# An antibody Fv against a VOC domain-containing protein

The target, a VOC domain-containing protein: MVATVRHITVDCANAYELARFWSEVTGWPISDQDEPGDAEVLLEAPAPMPGMLFIQVPEGKHSEPRTGRRIHLDVIPTDRTRDEEVERLKGIGAAGYEDHRKPDGTGWVTMADPEGNLFCVERSAAERA

The starting Fv: VH: EVQLVQSGAEVKKPGASVKVSCKASGYTFTYYAMHWVRQAPGQGLEWIGGIAPLIGRTIYRRKFQGRVTMTADTSTSTVYMELSSLRSEDTAVYYCARQYSFHFDYWGQGTLVTVSS VL: DVQVTQSPSSLSASVGDRVTITCRSSQSLEFIPGLYALSWYLHKPGKAPQLLIYEASTRASGVPDRFSGSGSGTDFTLTISSLQPEDFATYYCMQLHMMKATFGQGTKVEIK

Backbone model:
Amino acid sequence: MVATVRHITVDCANAYELARFWSEVTGWPISDQDEPGDAEVLLEAPAPMPGMLFIQVPEGKHSEPRTGRRIHLDVIPTDRTRDEEVERLKGIGAAGYEDHRKPDGTGWVTMADPEGNLFCVERSAAERA
Amino acid sequence: EVQLVQSGAEVKKPGASVKVSCKASGYTFTYYAMHWVRQAPGQGLEWIGGIAPLIGRTIYRRKFQGRVTMTADTSTSTVYMELSSLRSEDTAVYYCARQYSFHFDYWGQGTLVTVSS
Amino acid sequence: DVQVTQSPSSLSASVGDRVTITCRSSQSLEFIPGLYALSWYLHKPGKAPQLLIYEASTRASGVPDRFSGSGSGTDFTLTISSLQPEDFATYYCMQLHMMKATFGQGTKVEIK
Repeated sequence: MVATVRHITVDCANAYELARFWSEVTGWPISDQDEPGDAEVLLEAPAPMPGMLFIQVPEGKHSEPRTGRRIHLDVIPTDRTRDEEVERLKGIGAAGYEDHRKPDGTGWVTMADPEGNLFCVERSAAERA
Repeated sequence: EVQLVQSGAEVKKPGASVKVSCKASGYTFTYYAMHWVRQAPGQGLEWIGGIAPLIGRTIYRRKFQGRVTMTADTSTSTVYMELSSLRSEDTAVYYCARQYSFHFDYWGQGTLVTVSS
Repeated sequence: DVQVTQSPSSLSASVGDRVTITCRSSQSLEFIPGLYALSWYLHKPGKAPQLLIYEASTRASGVPDRFSGSGSGTDFTLTISSLQPEDFATYYCMQLHMMKATFGQGTKVEIK
């Protein structure tokens, strides 16, 4: 038997606030058992998706640039274009990091969340068709 | 073109409440957080709080926690700020401002709220 | 919470002068390499504030090139290379992070 992914876990400086950002990205609700100031905040996903668990650590992201993280999320919009999603995410506190869009409409945008975690916004399923 | 149009001036007595509106047009309302900023006479700009309209999530400056409520009506593309238990030091011009990444790119025209005893 | 402090509180200058205004934060505003969560605004009496500079050094659309921003970490500067009559205003720096904003106290620029 293989393992299953239970949570995507994010070490962070402010668990509740970062969870709020990702709740806006995904539409997934913060667990109603978690409150502002909690050191551990769960973002509940619909099955079969793993949830996101935000764990507040004393150093936050303090030492992360030197050790590097090699895992990032790729997200696709469900009811809008890639470019509309990039604008929406900027409207809620993400920043563009690297623009990999091509003139033919393909490619992605690498963005930073409010704590500087990189993720990619790709074309929607409708745009790929 | 992006526009933020605020409701008109208000005169209130101490202890009352005021509700200021900010109607957005020219962009997709639910994509951008909206913030409220005020300037009292002879003072600088002071951030009050913000709302992300898509799911109605709010954050308030601690100073205003318990006195301010921000709401969004997506059907009219309008954000509201209600400030209760008014005092004379709440006399100010109140602005709405749209968030883009780490800055405010568009501002409303301002609403003068006067609290006089 | 992040504090930002501007200097000076006010200044008087003549048309054509070079003007500098500084902003210092209590914490680094760099959240990833090369990105700084600091912006500059112009505010005139009876008008809405106007964005001048974002990400510490990027000029907003339509802002004249006499305005420039610089700095990194905790120390930032707004420069007006040749002051014009329309630049009489109060200038504010602002940091915005996690939907929380903090303004500097403002710098009033008066034209002699």

The site spans two target helices, one bearing E17, R20 and E24, the other running through E84, E87, R88 and K90. Beside them lie a strand with A95 and G96 and a turn around P114 and E115. Antibody residues are marked VH or VL, and numbering is sequential along each chain.

All structures and binding effects here are predictions, not experimental results. Each variant adds two mutations to the running best, initially the starting Fv, so neither mutation is judged alone.

## The helices and their surroundings

What happens with Y to K at position 31 and Y to R at position 100, both in VH?

The variant ranks far lower than the start. Originally, VH Y31 rests against target R80, E84 and R88, while VH Y100 lies along E87 and K90 and hydrogen bonds to E87. The variant cannot be placed reliably, so its contacts are unknown. Flexible positive side chains may be poor substitutes for rings on a surface with positive charges of its own.

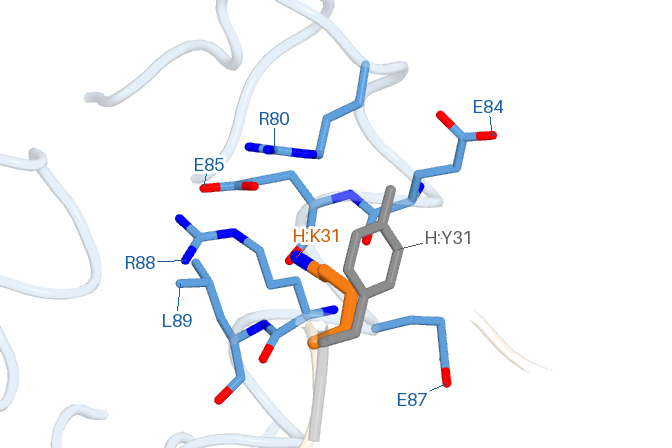
VH Y to K at position 31, laid onto the earlier pose near target R80, E84 and R88, with the old side chain gray, the new one orange and target residues blue. The close-ups each come from a single predicted structure, whose polar contacts are dashed; some don't hold up in repeat predictions, and the text doesn't count them.

How does I to Q at VH position 59 fare with F to W at VL position 31?

Predicted binding is about unchanged, and the start remains the running best. VH Q59 hydrogen bonds to target E17 and R20, which the isoleucine only grazes. VL W31, like the phenylalanine, merely skims the region around target G116. The new bonds may do little more than replace bonds to water.

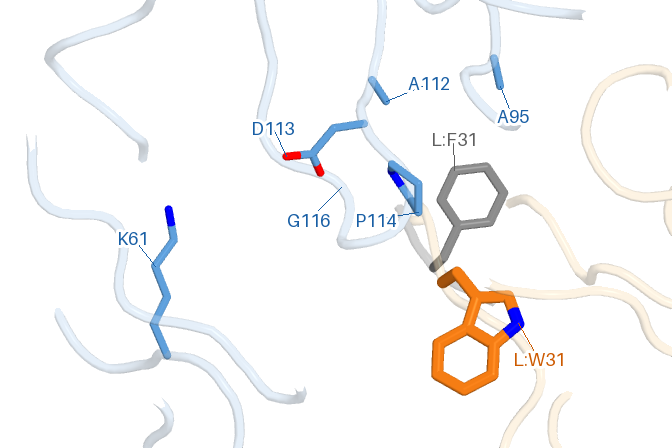
VL F to W at position 31, near target A112, D113, P114 and G116.

What follows from R to Y at position 57 and S to D at position 101 in VH?

Predicted binding is far weaker, with no dependable pose. In the start, VH R57 lies against target R20 and hydrogen bonds to S23, while VH S101 bonds to the backbones of target K90 and A94. An aspartate might be poorly tolerated so near backbone oxygens, though the tyrosine could also contribute.

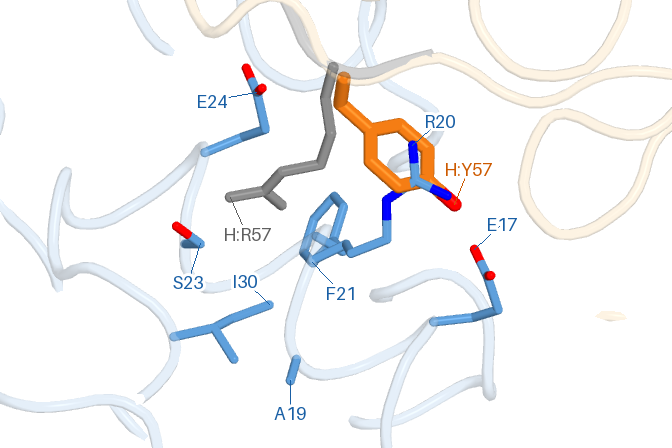
VH R to Y at position 57, laid onto the earlier pose near target R20, S23 and E24.

What about T to D at VH position 58 with M to F at VL position 98?

This pair is predicted to stabilize the complex, and the variant becomes the running best. VH D58 keeps the threonine's backbone hydrogen bond to target R20. VL F98 retains the methionine's contacts with target E17, P114 and E115 and also reaches N14 and L18. The ring plausibly fills the space between helix and turn more fully, while the aspartate may complement R20's charge.

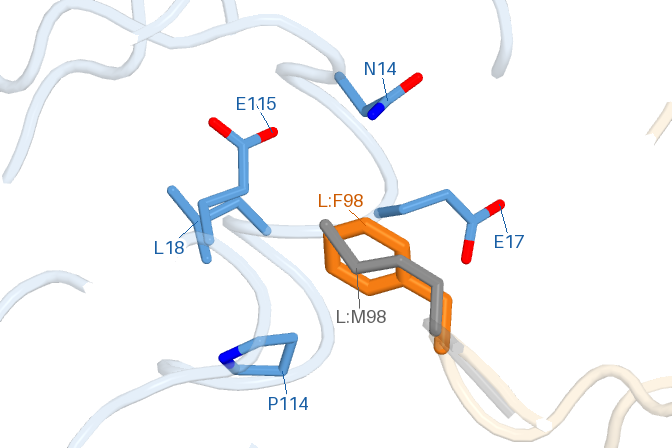
VL M to F at position 98, among target N14, E17, L18, P114 and E115.

How does the complex respond to D to Y at position 58 and S to H at position 101 in VH?

The variant ranks lower than the running best. Both positions keep their backbone bonds, to target R20 and K90 respectively. VH H101 leans on K90 but lacks the serine's bond to A94. Histidine may be too bulky here, or removing the negative charge near R20 may be costly.

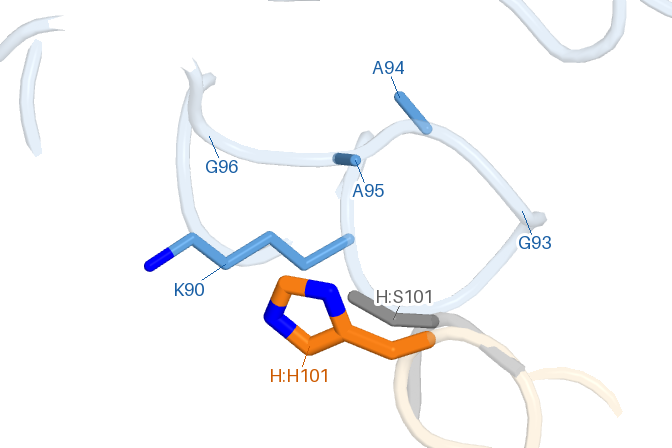
VH S to H at position 101, near target K90, G93 and A94.

Where do Y to I at position 31 and I to L at position 59, both in VH, leave the design?

It ranks far lower. The running best sets VH Y31 against target R80, E84 and R88, and VH I59 against R20, but the variant's arrangement is uncertain. Isoleucine probably cannot cover those long side chains as a flat ring does.

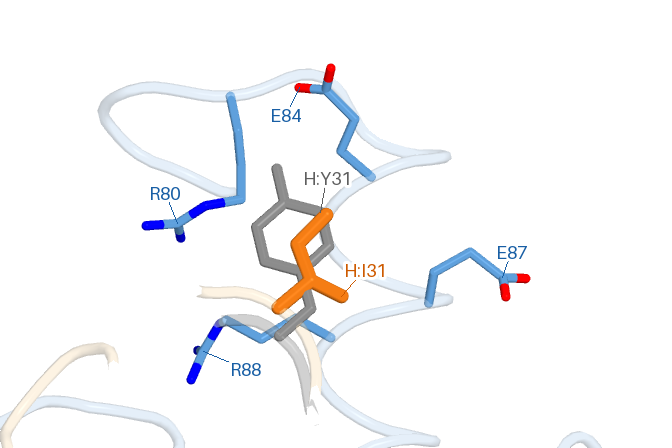
VH Y to I at position 31, with target R80, E84, E87 and R88.

## Around the CDR3 loops

What is the effect of F to Q at VH position 102 with F to I at VL position 98?

Together they are predicted to destabilize the complex. VH Q102 trades packing against target A95 for a hydrogen bond to the G93 backbone. VL I98 still meets target E17 and P114 but loses N14, L18 and E115. Elsewhere, VL F31 gains contact with A95 and VH Y31 loses R80. The new contacts apparently do not repay the lost packing.

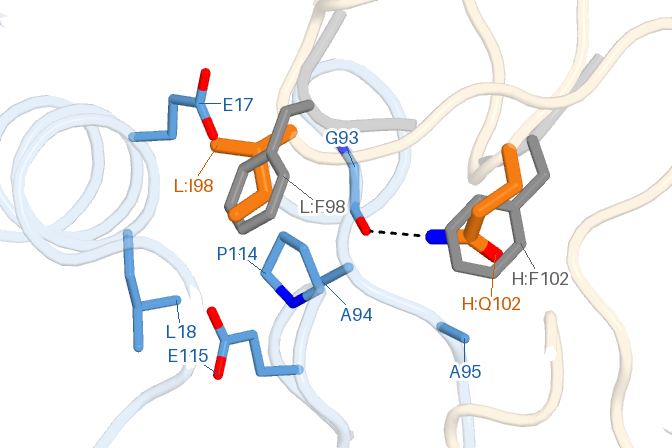
VL F to I at position 98 and VH F to Q at position 102, with target E17, G93, A95 and P114.

And Y to W at VH position 100 with F to N at VL position 98?

Predicted binding is weaker. VH W100 still lies on target E87 and K90 but lacks the tyrosine's hydrogen bond to E87. Of the phenylalanine's target partners, VL N98 keeps only P114. These losses seem to outweigh a new salt bridge from VH D58 to R20 and added packing of VH Y31 and Y32 against E87.

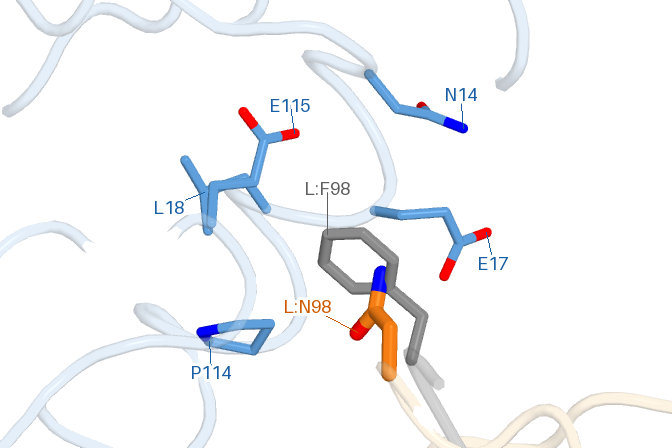
VL F to N at position 98, near target E17, L18 and P114.

What comes of F to N at VH position 102 and M to D at VL position 99?

The pair is predicted to destabilize the complex greatly, and no trustworthy pose emerges. Beforehand, VH F102 covers target A95 and VL M99 just brushes I92. Short polar side chains likely suit these nonpolar neighbors poorly, and they could also disturb packing within the Fv.

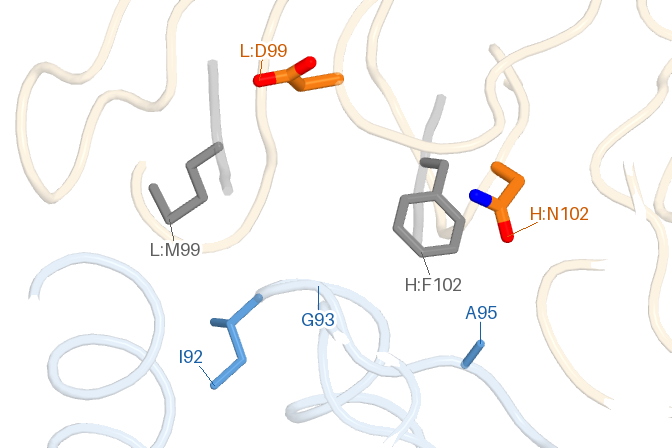
VH F to N at position 102 and VL M to D at position 99, with target I92, G93 and A95.

## The charged helix faces and the turn

What if both chains change at position 31, Y to Q in VH and F to Y in VL?

The variant ranks far lower, with its placement unresolved. In the running best, VL F31 hardly reaches the turn, whereas VH Y31 lies across target R80, E84 and R88. Losing the VH ring is the likelier cause, given the lysine and isoleucine variants.

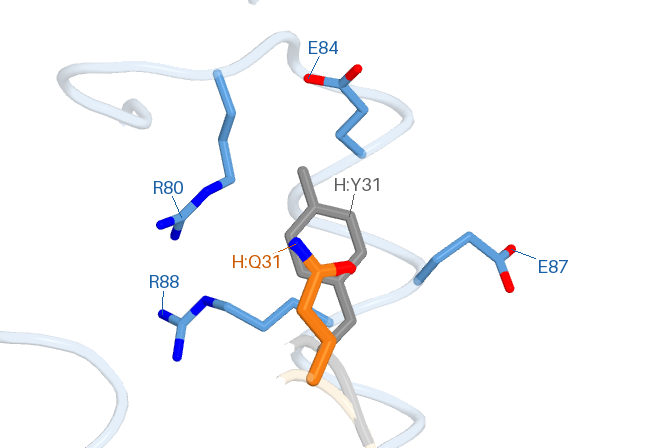
VH Y to Q at position 31, near target R80, E84 and R88.

How do Y to P at VH position 100 and F to L at VL position 98 compare with the running best?

Predicted binding is far weaker, and the new contacts cannot be assigned. Proline has neither the ring that VH Y100 lays on target K90 nor a hydroxyl for E87, and it may reshape the loop. Leucine also offers less surface than VL F98 does between target L18 and P114.

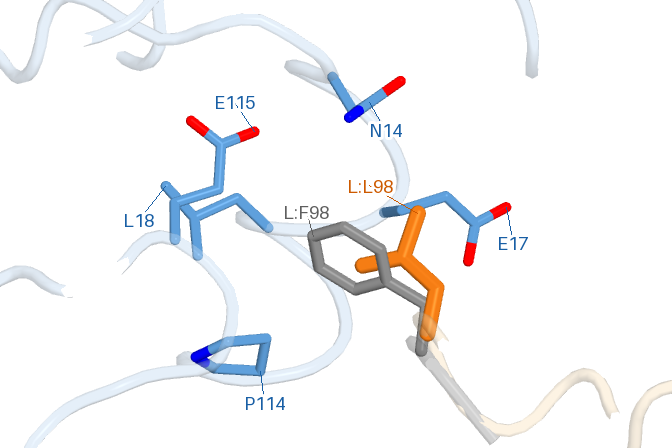
VL F to L at position 98, laid onto the earlier pose near target E17, L18 and P114.

What happens when R to S at VH position 57 joins L to M at VL position 35?

The ranking is about the same, so neither is kept. In the running best, VH R57 forms a salt bridge with target E24 and bonds to the R20 backbone, but sits near R20's like charge. VH S57 instead touches and hydrogen bonds to E24, and VH D58 loses its bond to R20. VL M35 swaps a faint contact with target A95 for one with G96. Relief of repulsion may offset the lost bonds.

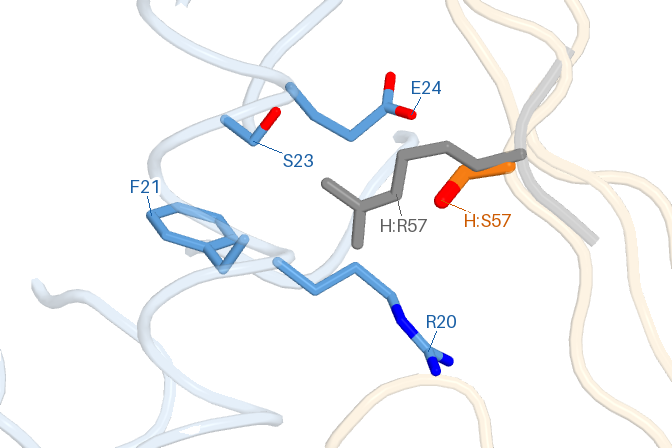
VH R to S at position 57, beside target R20, S23 and E24.

And R to A at VH position 57 with F to L at VL position 31?

Predicted binding holds roughly level, leaving the running best in place. VH A57 gives up the arginine's bonds and scarcely reaches target R20 and E24. VL L31 sits closer than the phenylalanine to target P114, E115 and G116, and VH F102 gains contact with G93. The arginine appears dispensable, although the added packing could mask a cost.

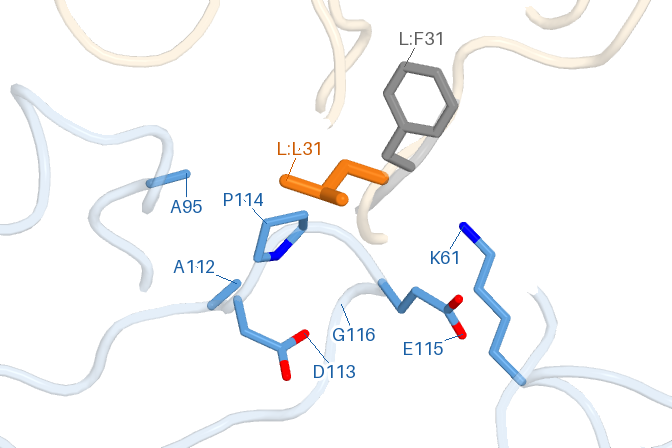
VL F to L at position 31, beside target P114, E115 and G116.

What results from Y to F at position 31 and I to L at position 55 in VH?

The variant ranks higher and becomes the running best. VH F31 keeps the tyrosine's contacts with target R80, E84 and R88, and VH L55 meets E24 as isoleucine does. VH R57 shifts from target R20 to hydrogen bond with S23, while VL I32 loses target Y97. The mutated residues' contacts do not explain the gain, but reduced repulsion between the arginines may contribute.

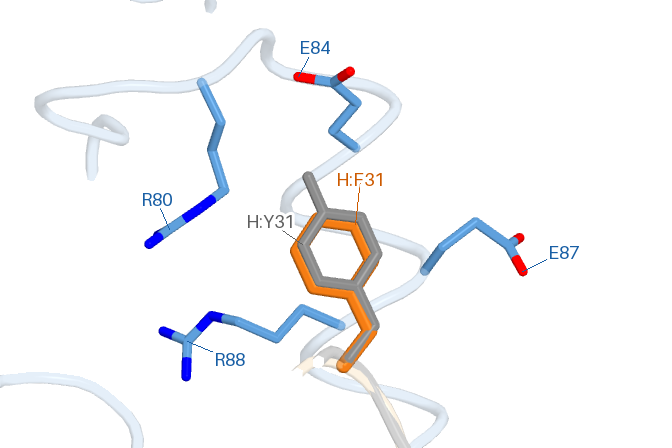
VH Y to F at position 31, with target R80, E84, E87 and R88.

## Along the strands

How does S to T at VH position 101 fare with L to Y at VL position 35?

Predicted binding is stronger, and both mutations are carried forward. VH T101 keeps the backbone bond to target K90 and adds packing there, though the bond to A94 goes. Where leucine only grazes target A95, VL Y35 rests on it and hydrogen bonds to the G96 backbone. VH F102 also regains contact with A95. A closer fit along this helix end and strand probably accounts for the gain.

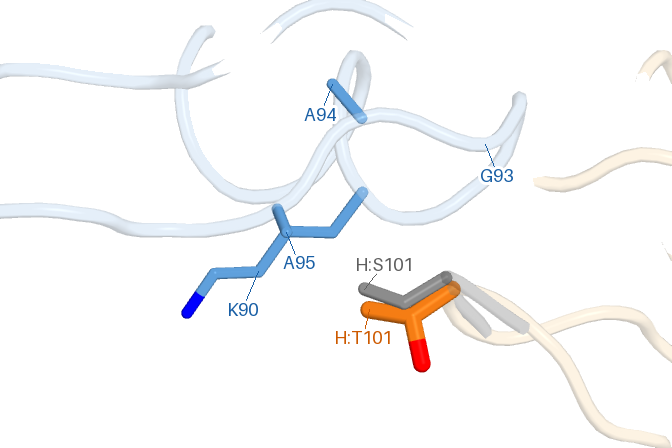
VH S to T at position 101, near target K90, A94 and A95.

What do F to N at position 31 and I to H at position 32 in VL bring?

This variant ranks lower and is set aside. VL N31 replaces a glancing contact with hydrogen bonds to the backbones of target D113 and P114. VL H32 keeps target A112 and gains Y97, but loses the isoleucine's packing against D113, P114 and G116. VH F102 picks up G93, while VL Y35 loses its bond to G96. The added bonds seem insufficient to cover these losses.

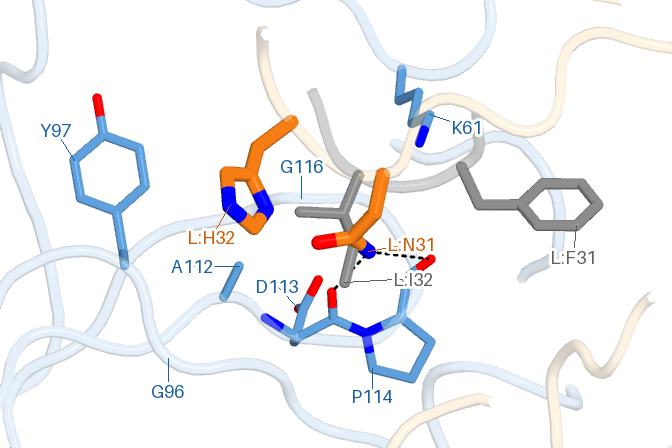
VL F to N at position 31 and I to H at position 32, with target Y97, A112, D113 and P114.

## The whole interface

The best design overall: VH: EVQLVQSGAEVKKPGASVKVSCKASGYTFTFYAMHWVRQAPGQGLEWIGGIAPLLGRDIYRRKFQGRVTMTADTSTSTVYMELSSLRSEDTAVYYCARQYTFHFDYWGQGTLVTVSS VL: DVQVTQSPSSLSASVGDRVTITCRSSQSLEFIPGYYALSWYLHKPGKAPQLLIYEASTRASGVPDRFSGSGSGTDFTLTISSLQPEDFATYYCMQLHFMKATFGQGTKVEIK

It carries the new residues F31, L55, D58 and T101 in VH, and Y35 and F98 in VL. It ranks far higher than the start, and its interface is predicted with moderate confidence.

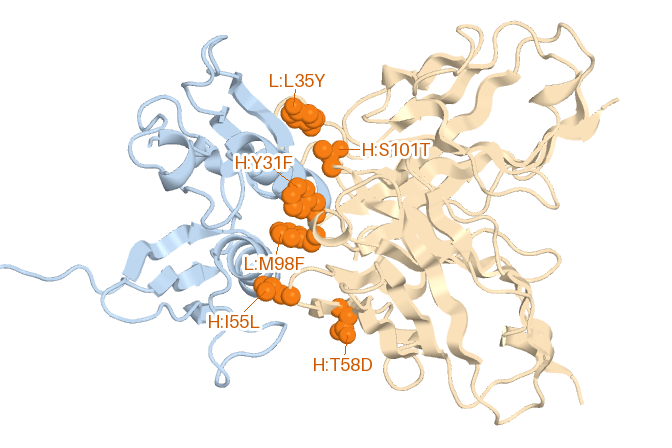
The final complex, with the target pale blue, the Fv pale orange and side chains that differ from the start as orange spheres.

Although paired mutations leave individual contributions uncertain, the predictions favor aromatic rings across this site. VH position 31 suits phenylalanine or tyrosine over target R80, E84 and R88, and VH position 100 suits a tyrosine that bonds to E87. VH F102 and VL Y35 cover target A95, while VL F98 spans the gap from L18 to P114.

Between the rings, they favor a small, uncharged residue such as threonine at VH position 101, with its backbone bonded to target K90, and a nonpolar one such as VL I32 against the turn. VH position 57 and VL position 31 appear to allow some variety. The predictions argue against bulk or negative charge at VH position 101, against replacing the well-packed rings with charged, polar or aliphatic side chains, and against giving up packing simply to add hydrogen bonds.